Scientist: The target is a DUF2170 family protein from Halomonas.

Target sequence: MTSITSIKNDIAEHVMWNLDLQHDCIRITNDDEIDVYLAHHGHQIIIESLLFESDAVIDSASLNDHILRTHQLLPLSSVGIKNIGGVDYYIAFGALSSTSSSQDIIHEIDVLMSNIPKFVSAYSDHIRVGEPA

Starting nanobody, numbered sequentially: QVQLQESGGGLVQAGGSLRLSCVASGRISVFAINVWFRQAPGKERKFVAAIFDSRTDYAESVKGRFTISRDNAKNTVHLQMNSLKPEDTAVYYCHSLNLSTGERYWGKGTQVTVSS

The two are predicted to dock like this:
């Protein structure tokens, strides 16, 4: 349960997801083309999904306040901002102890995937829809 | 890799209506902004309408006349065009932007011709 390859092998026996081992994470994709990235760093397993880049947001201060007041209403998943390749993204994520069972890891991923549409819907009023930049 | 295919174009008299459809090769992503653009002969491609989740926006020139909608069960985006004018004559293109990946997809276009 302590290596990324071991985690991949353990969960692959119990899921219908596409699992792709990358550099230092697992890309996990469901039938709705939702990607979740699993990484293992020391004492923690992190799962995360990219929602949208911060440049797509009309008023980031307003959205950030709303997120901070509401993201805990969905189970097991949180929302944050992560810089990836010089670009800030809003992400949905979950965190587990590195000692977590494969059953717990699978459950966390399943919940995150089910929460993604809910987060998008909950925050869509803050997304610029008109002519793309 | 998503493929987009437009249909529903044709010749129509001014004041008439057309309904364009854009069928995606797979499920429309929850991250997708779906957009209609149009390009008149010798002109630049111009924004017409966009839809994301339940939210829509329109170019001022089509507001009140055109309606964009999305049918997720059929993986289809529609553009209902009412009160058509000769100025609406163009090739209409379906476009999709995935907000999570930044990936962009284009259809091949469908011709709309509005005669006076």
């Amino acid at each position: 349960m302590t290596s990324i390859t071991s985690i991949k092998n353990d969960i692959a026996e119990h899921v219908m997801w596409n699992l792709d081992l990358q550099h230092d994470c697992i890309r996990i994709t469901n039938d709705d083309e939702i990607d979740v990235y699993l990484a293992h760093h020391g004492h923690q397993i992190i799962i995360e999904s990219l929602l949208f880049e911060s440049d797509a947001v009309i008023d980031s201060a307003s959205l950030n306040d709303h997120i901070l007041r509401t993201h805990q209403l969905l189970p097991l998943s949180s929302v944050g901002i992560k810089n990836i390749g010089g670009v800030d993204y809003y992400i949905a994520f979950g965190a587990l102890s590195s000692t977590s069972s494969s059953q717990d890891i699978i459950h966390e991923i399943d919940v995150l995937m089910s929460n993604i549409p809910k987060f998008v819907s909950a925050y869509s009023d803050h997304i610029r829809v008109g002519e793309p930049a | 890799q998503v493929q987009l295919q437009e249909s529903g174009g044709g010749l129509v008299q001014a004041g008439g209506s057309l309904r364009l459809s854009c069928v995606a090769s797979g499920r429309i992503s929850v991250f997708a902004i779906n957009v209609w653009f149009r390009q008149a002969p010798g002109k630049e491609r111009k924004f017409v309408a966009a839809i994301f989740d339940s939210r829509t926006d329109y170019a001022e020139s089509v507001k009140g006349r055109f309606t964009i909608s999305r049918d997720n069960a059929k993986n289809t985006v529609h553009l209902q065009m009412n009160s058509l004018k000769p100025e609406d004559t163009a090739v209409y293109y379906c476009h999709s932007l995935n907000l999570s990946t930044g990936e962009r997809y284009w259809g091949k276009g469908t011709q709309v011709t509005v005669s006076s």

Every structure and effect on binding here is computed, not measured.

The first mutant is Phe31Met/Arg55Gln. The binder's Phe31, in CDR1, packs against target Leu51, Ile116 and Val120. Its Arg55, in CDR2, hydrogen-bonds to the backbone of target Ser124 and Ile127 and touches Asp125 and Val129. Does the pair reduce affinity?

Colleague: Yes, predicted affinity falls sharply, and no reliable pose emerges. Methionine may fill the hydrophobic patch less well than a rigid ring, but the two replacements can't be separated. The starting design remains the reference.

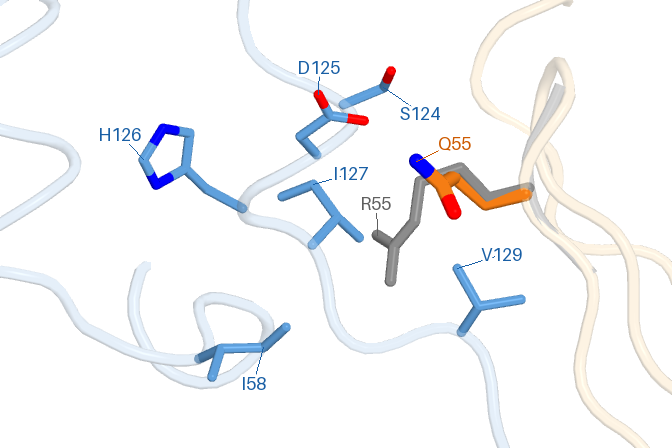
Arg55Gln, overlaid on the reference pose near target Ser124, Asp125 and Ile127, with the old side chain gray, the new one orange and target residues blue. Dashes in these pictures mark polar contacts in a single prediction; the text counts only contacts that most of the models share.

Scientist: In CDR3, Leu99 rests against the target's Phe52. Is Leu99Asn likely to gain or lose affinity?

Colleague: Likely to lose a great deal, and the binder can't be placed with confidence. A polar amide is presumably a poor substitute for leucine beside an aromatic ring.

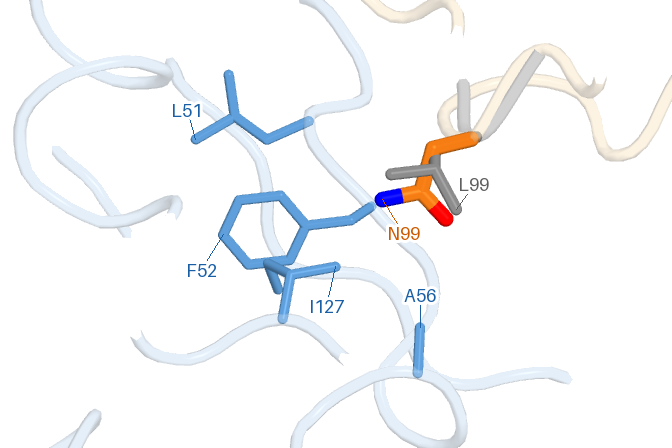
Leu99Asn near target Leu51, Phe52 and Ala56.

Scientist: Would you expect Phe31Pro/Arg55Val, at the two positions from the first mutant, to help engagement?

Colleague: No, it should hinder it badly, and the pose is uncertain. Proline removes the aromatic ring and constrains the loop, which could be enough, though valine's share is unknown.

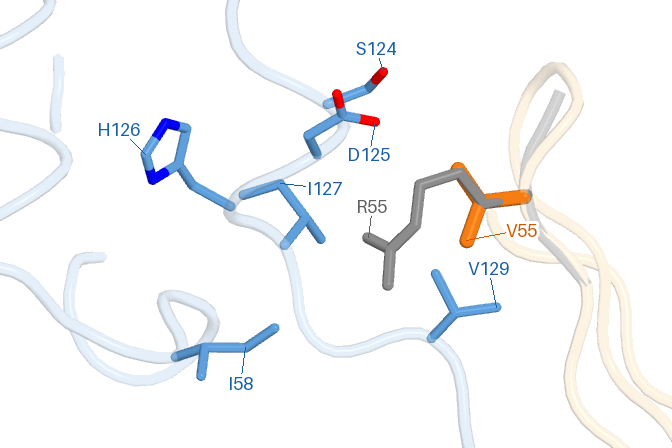
Arg55Val, overlaid on the reference pose near target Ser124, Asp125 and Val129.

Scientist: Tell me whether Phe31Leu alone, at that hydrophobic patch, affects binding.

Colleague: It doesn't appear to in the prediction, so the reference stands. Leucine keeps target Leu51 and Val120 but loses Ile116, while binder Asp53 and Ser100 gain packing against target Val120 and Leu50, respectively. Apparently the ring isn't essential.

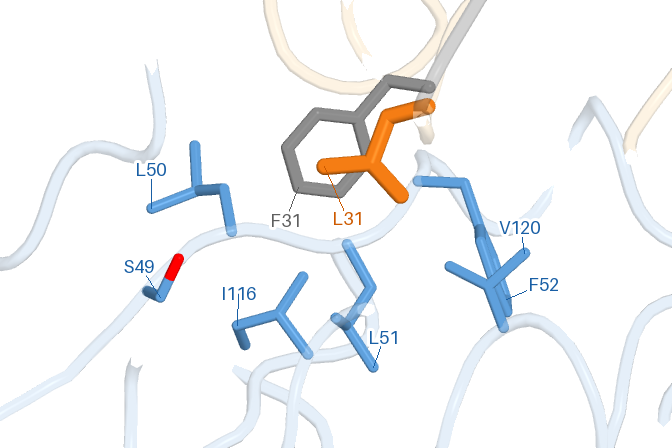
Phe31Leu with target Leu51, Ile116 and Val120.

Scientist: Ile33 in CDR1 only grazes target Arg128 and Val129, and Ala50 in CDR2 sits against Val129. Does Ile33Thr/Ala50Tyr compromise recognition?

Colleague: Yes, predicted recognition is severely compromised, with no dependable pose. Tyrosine may be too bulky for alanine's space, although threonine could also contribute.

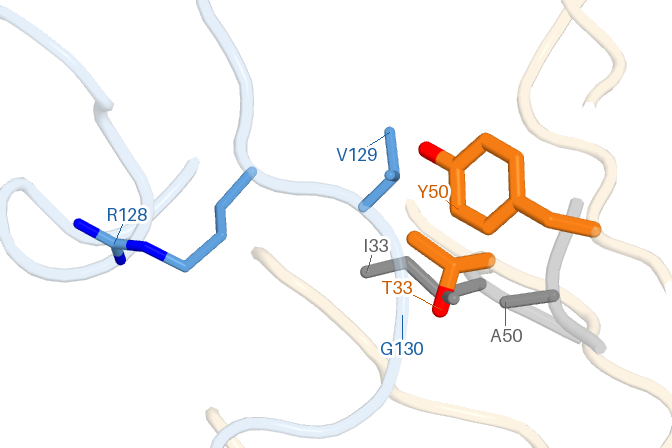
Ile33Thr/Ala50Tyr beside target Arg128, Val129 and Gly130.

Scientist: Classify Ile33Arg, at that lightly touching position, as affinity-enhancing, affinity-reducing or neutral.

Colleague: Predicted to be affinity-enhancing, and it becomes the reference. Arg33 hydrogen-bonds to the backbone of target Arg128 and packs against Val129, while binder Arg55 gains a salt bridge to target Asp125. Arginine's length and hydrogen-bond donors probably suit this loop's exposed backbone.

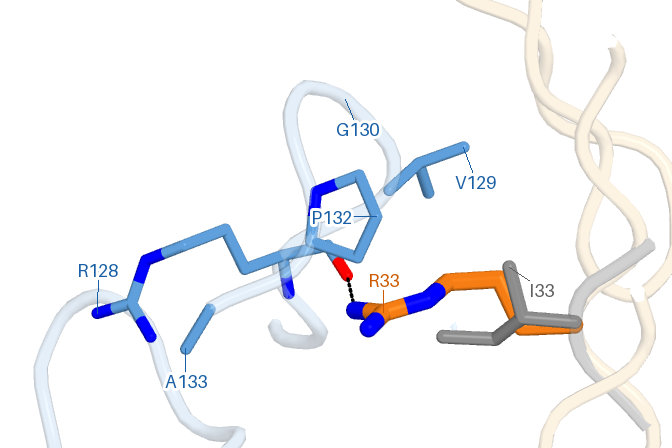
Ile33Arg beside target Arg128, Val129 and Gly130.

Scientist: Arg27 in CDR1 forms a salt bridge with target Asp32, and Asp57 in CDR2 touches target Gly130. Does Arg27Tyr/Asp57Ser reduce affinity?

Colleague: Yes, modelled affinity decreases. Tyr27 lies against Asp32 but can't pair with its charge, and Ser57 shifts to Val129. The lost salt bridge is a plausible cause, though it isn't isolated.

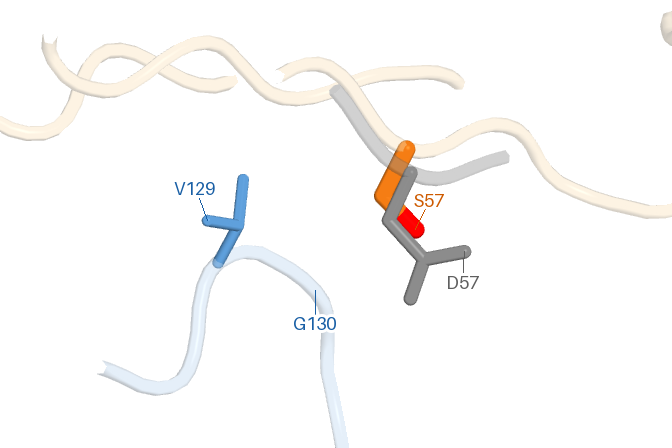
Asp57Ser with target Val129 and Gly130.

Scientist: Leu97 in CDR3 has no lasting contact with the target. Assess whether Leu97Arg is likely to gain or lose affinity.

Colleague: Likely neither; predicted affinity holds, and leucine stays. Arg97 forms a salt bridge with target Glu53, binder Leu99 gains a backbone hydrogen bond to that residue, and Arg33 pairs with target Glu131. These contacts don't explain the lack of gain.

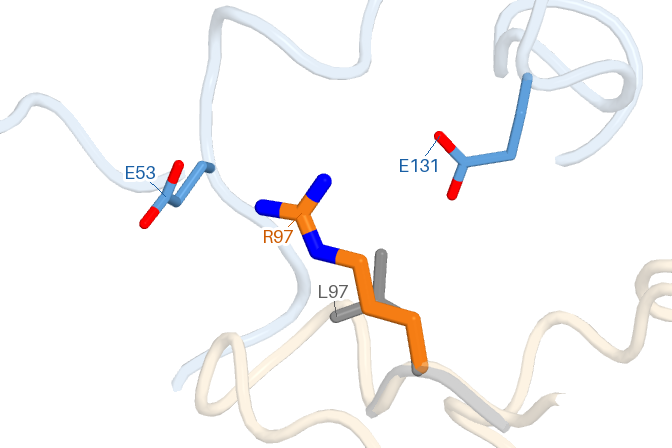
Leu97Arg with target Glu53 and Glu131.

Scientist: Ser100 in CDR3 hydrogen-bonds to the backbone of target Leu50. Would you expect Arg27Asn/Ser100Tyr, which also replaces Asp32's partner, to help engagement?

Colleague: No, it should hinder it greatly, and no convincing pose is found. Asparagine lacks the charge for the salt bridge, and tyrosine may crowd the target's strand. Either could be responsible.

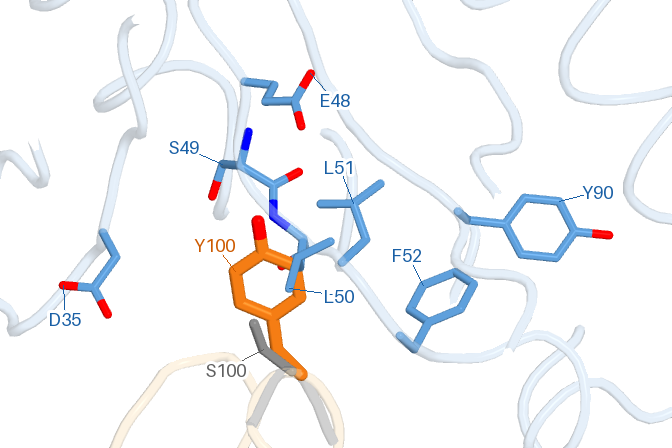
Ser100Tyr, overlaid on the reference pose near target Ser49, Leu50 and Leu51.

Scientist: The binder's own Phe52, in CDR2, packs against target Val120, Ser124, Ile127 and Val129. Tell me whether Phe52Val affects binding.

Colleague: It seems to: predicted binding weakens greatly. Valine retains only Ile127 and Val129. CDR1's contacts shift too, with Arg27 losing its salt bridge and Phe31 leaving target Leu51 and Ile116. New contacts with target Glu33, Ile34 and Phe52 don't compensate. The ring probably seats the binder by spanning the target's helix and adjoining loop.

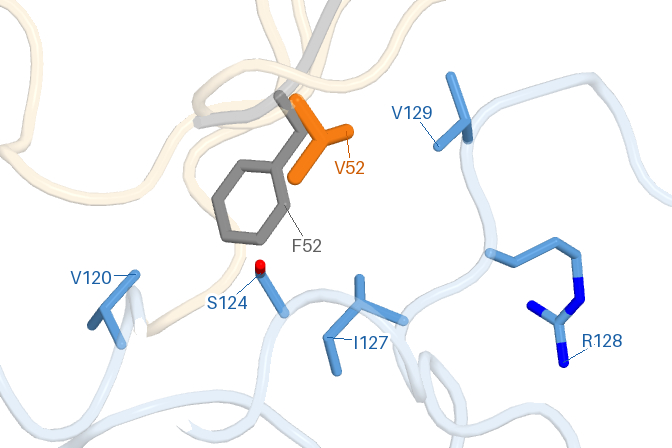
Phe52Val with target Val120, Ser124, Ile127 and Val129.

Scientist: Phe31Trp/Ser100Gln enlarges both the ring on the hydrophobic patch and the residue bonded to target Leu50. Does it compromise recognition?

Colleague: Yes, severely, in the prediction. Yet Trp31 keeps phenylalanine's partners, reaches target Ile34 and hydrogen-bonds to the Leu51 backbone. Gln100 keeps the bond to Leu50 and packs against it too. The contacts don't account for the loss, though the added bulk might strain the fit.

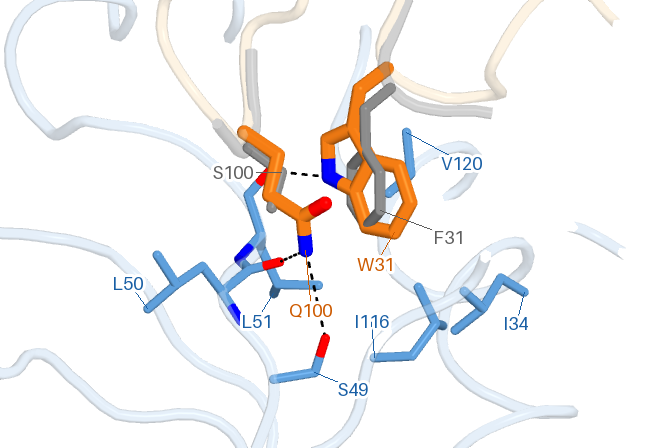
Phe31Trp/Ser100Gln with target Ile34, Leu50, Leu51, Ile116 and Val120.

Scientist: How would you classify Phe31Ile, at the same patch?

Colleague: Strongly affinity-reducing, as modelled. Isoleucine touches only target Val120, and binder Ser100 trades its hydrogen bond to Leu50 for simple packing. Since leucine is tolerated, shape probably matters: isoleucine branches closer to the backbone and fails to reach Leu51.

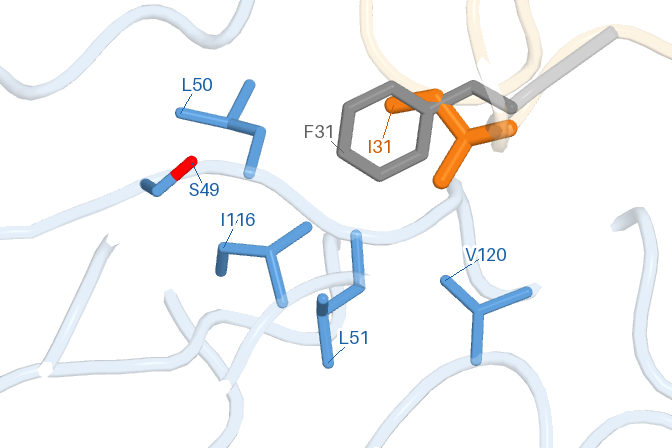
Phe31Ile with target Leu50, Leu51, Ile116 and Val120.

Scientist: Arg33 holds the target's Arg128 backbone and lies against Val129. Does reversing its charge with Arg33Glu reduce affinity?

Colleague: Yes, predicted affinity decreases. Glutamate bonds to the Gly130 backbone instead, and both it and binder Ala50 lack contact with Val129. Being shorter and unable to donate a hydrogen bond, it probably can't reproduce arginine's grip.

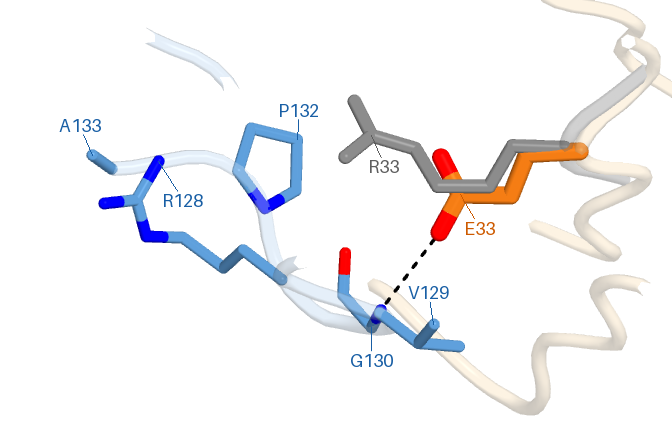
Arg33Glu beside target Arg128, Val129 and Gly130.

Scientist: Val35 in CDR1 makes no consistent target contact, while Asp57 touches Gly130. Is Val35Tyr/Asp57Ser likely to gain or lose affinity?

Colleague: Likely neither; predicted affinity is steady, so the reference is unchanged. Tyr35 reaches target Pro132, and Ser57 packs against Val129 and bonds to its backbone. This points toward Arg27Tyr as the earlier problem, unless Tyr35 is masking a cost of serine.

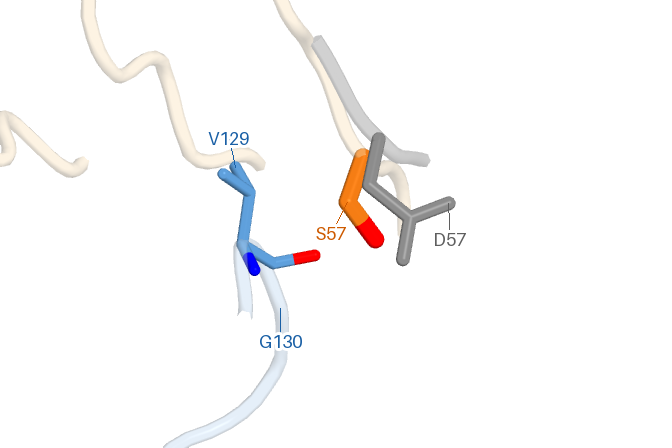
Asp57Ser beside target Val129 and Gly130.

Scientist: Would you expect Phe31Trp/Arg33Ile to help? It changes the ring on the hydrophobic patch and restores the original residue beside target Arg128.

Colleague: No, it should hinder engagement considerably, and the pose is unreliable. Isoleucine gives up arginine's predicted advantage. Tryptophan, present in two poor mutants, may be too large, but it never appears alone.

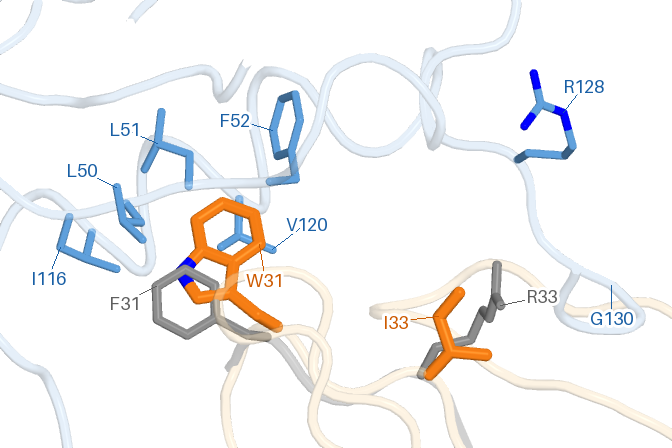
Phe31Trp/Arg33Ile with target Leu51, Ile116, Val120 and Arg128.

Scientist: Arg55 now has its backbone hydrogen bonds plus the salt bridge to target Asp125, whereas Gly102 in CDR3 has no stable contact. Tell me whether Arg55Val/Gly102Arg affects binding.

Colleague: It seems to: predicted binding improves, making this the reference. Val55 loses those polar bonds but packs against target Ser124, Asp125 and Val129. Arg102 forms a salt bridge with target Glu53 and lies against Tyr89, to which binder Ser100 gains a backbone hydrogen bond. The added CDR3 contacts may drive the gain, though neither replacement is isolated. Arg55 looks dispensable here, casting more suspicion on position 31 in the early double mutants.

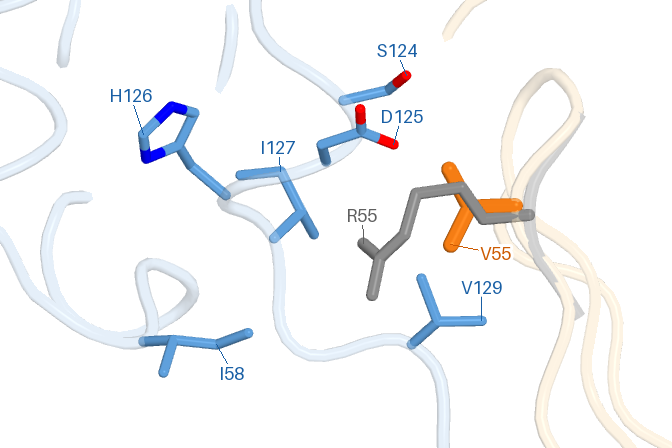
Arg55Val with target Ser124, Asp125, Ile127 and Val129.

Scientist: Which design is best overall?

Colleague: Ile33Arg/Arg55Val/Gly102Arg, which is predicted to bind far better than the starting nanobody, with a confidently modelled interface.

Its sequence: QVQLQESGGGLVQAGGSLRLSCVASGRISVFARNVWFRQAPGKERKFVAAIFDSVTDYAESVKGRFTISRDNAKNTVHLQMNSLKPEDTAVYYCHSLNLSTRERYWGKGTQVTVSS

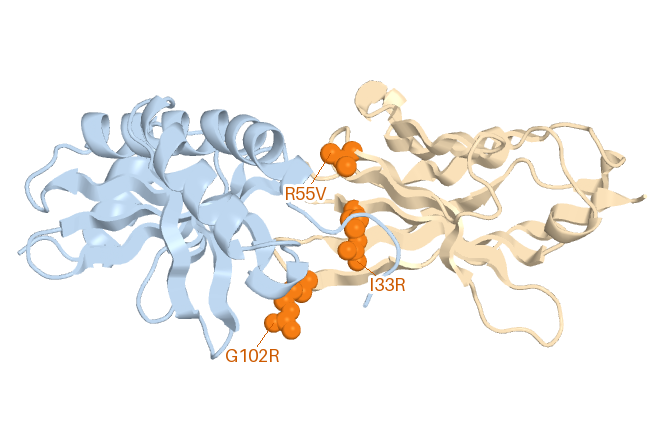
The final complex, with the target pale blue, the binder pale orange and side chains that differ from the start as orange spheres.

Scientist: What does this target want from a binder?

Colleague: The predictions favor a hydrophobic core of three binder residues: phenylalanine or leucine at 31 against target Leu51 and Val120, phenylalanine at 52 spanning Val120 to Val129, and leucine at 99 against the target's Phe52.

Around that core, they favor arginine at 33 for the target's Arg128 backbone, and arginine at 102 near Glu53 and Tyr89, together with valine at 55. On less direct evidence, they favor keeping Arg27 opposite target Asp32, and small residues at binder positions 50 and 100.

They disfavor isoleucine at 31, valine at 52, asparagine at 99 and glutamate at 33. Methionine, proline and tryptophan at 31 are suspect, though seen only in pairs. Extra contacts alone, even salt bridges, don't guarantee better predicted binding.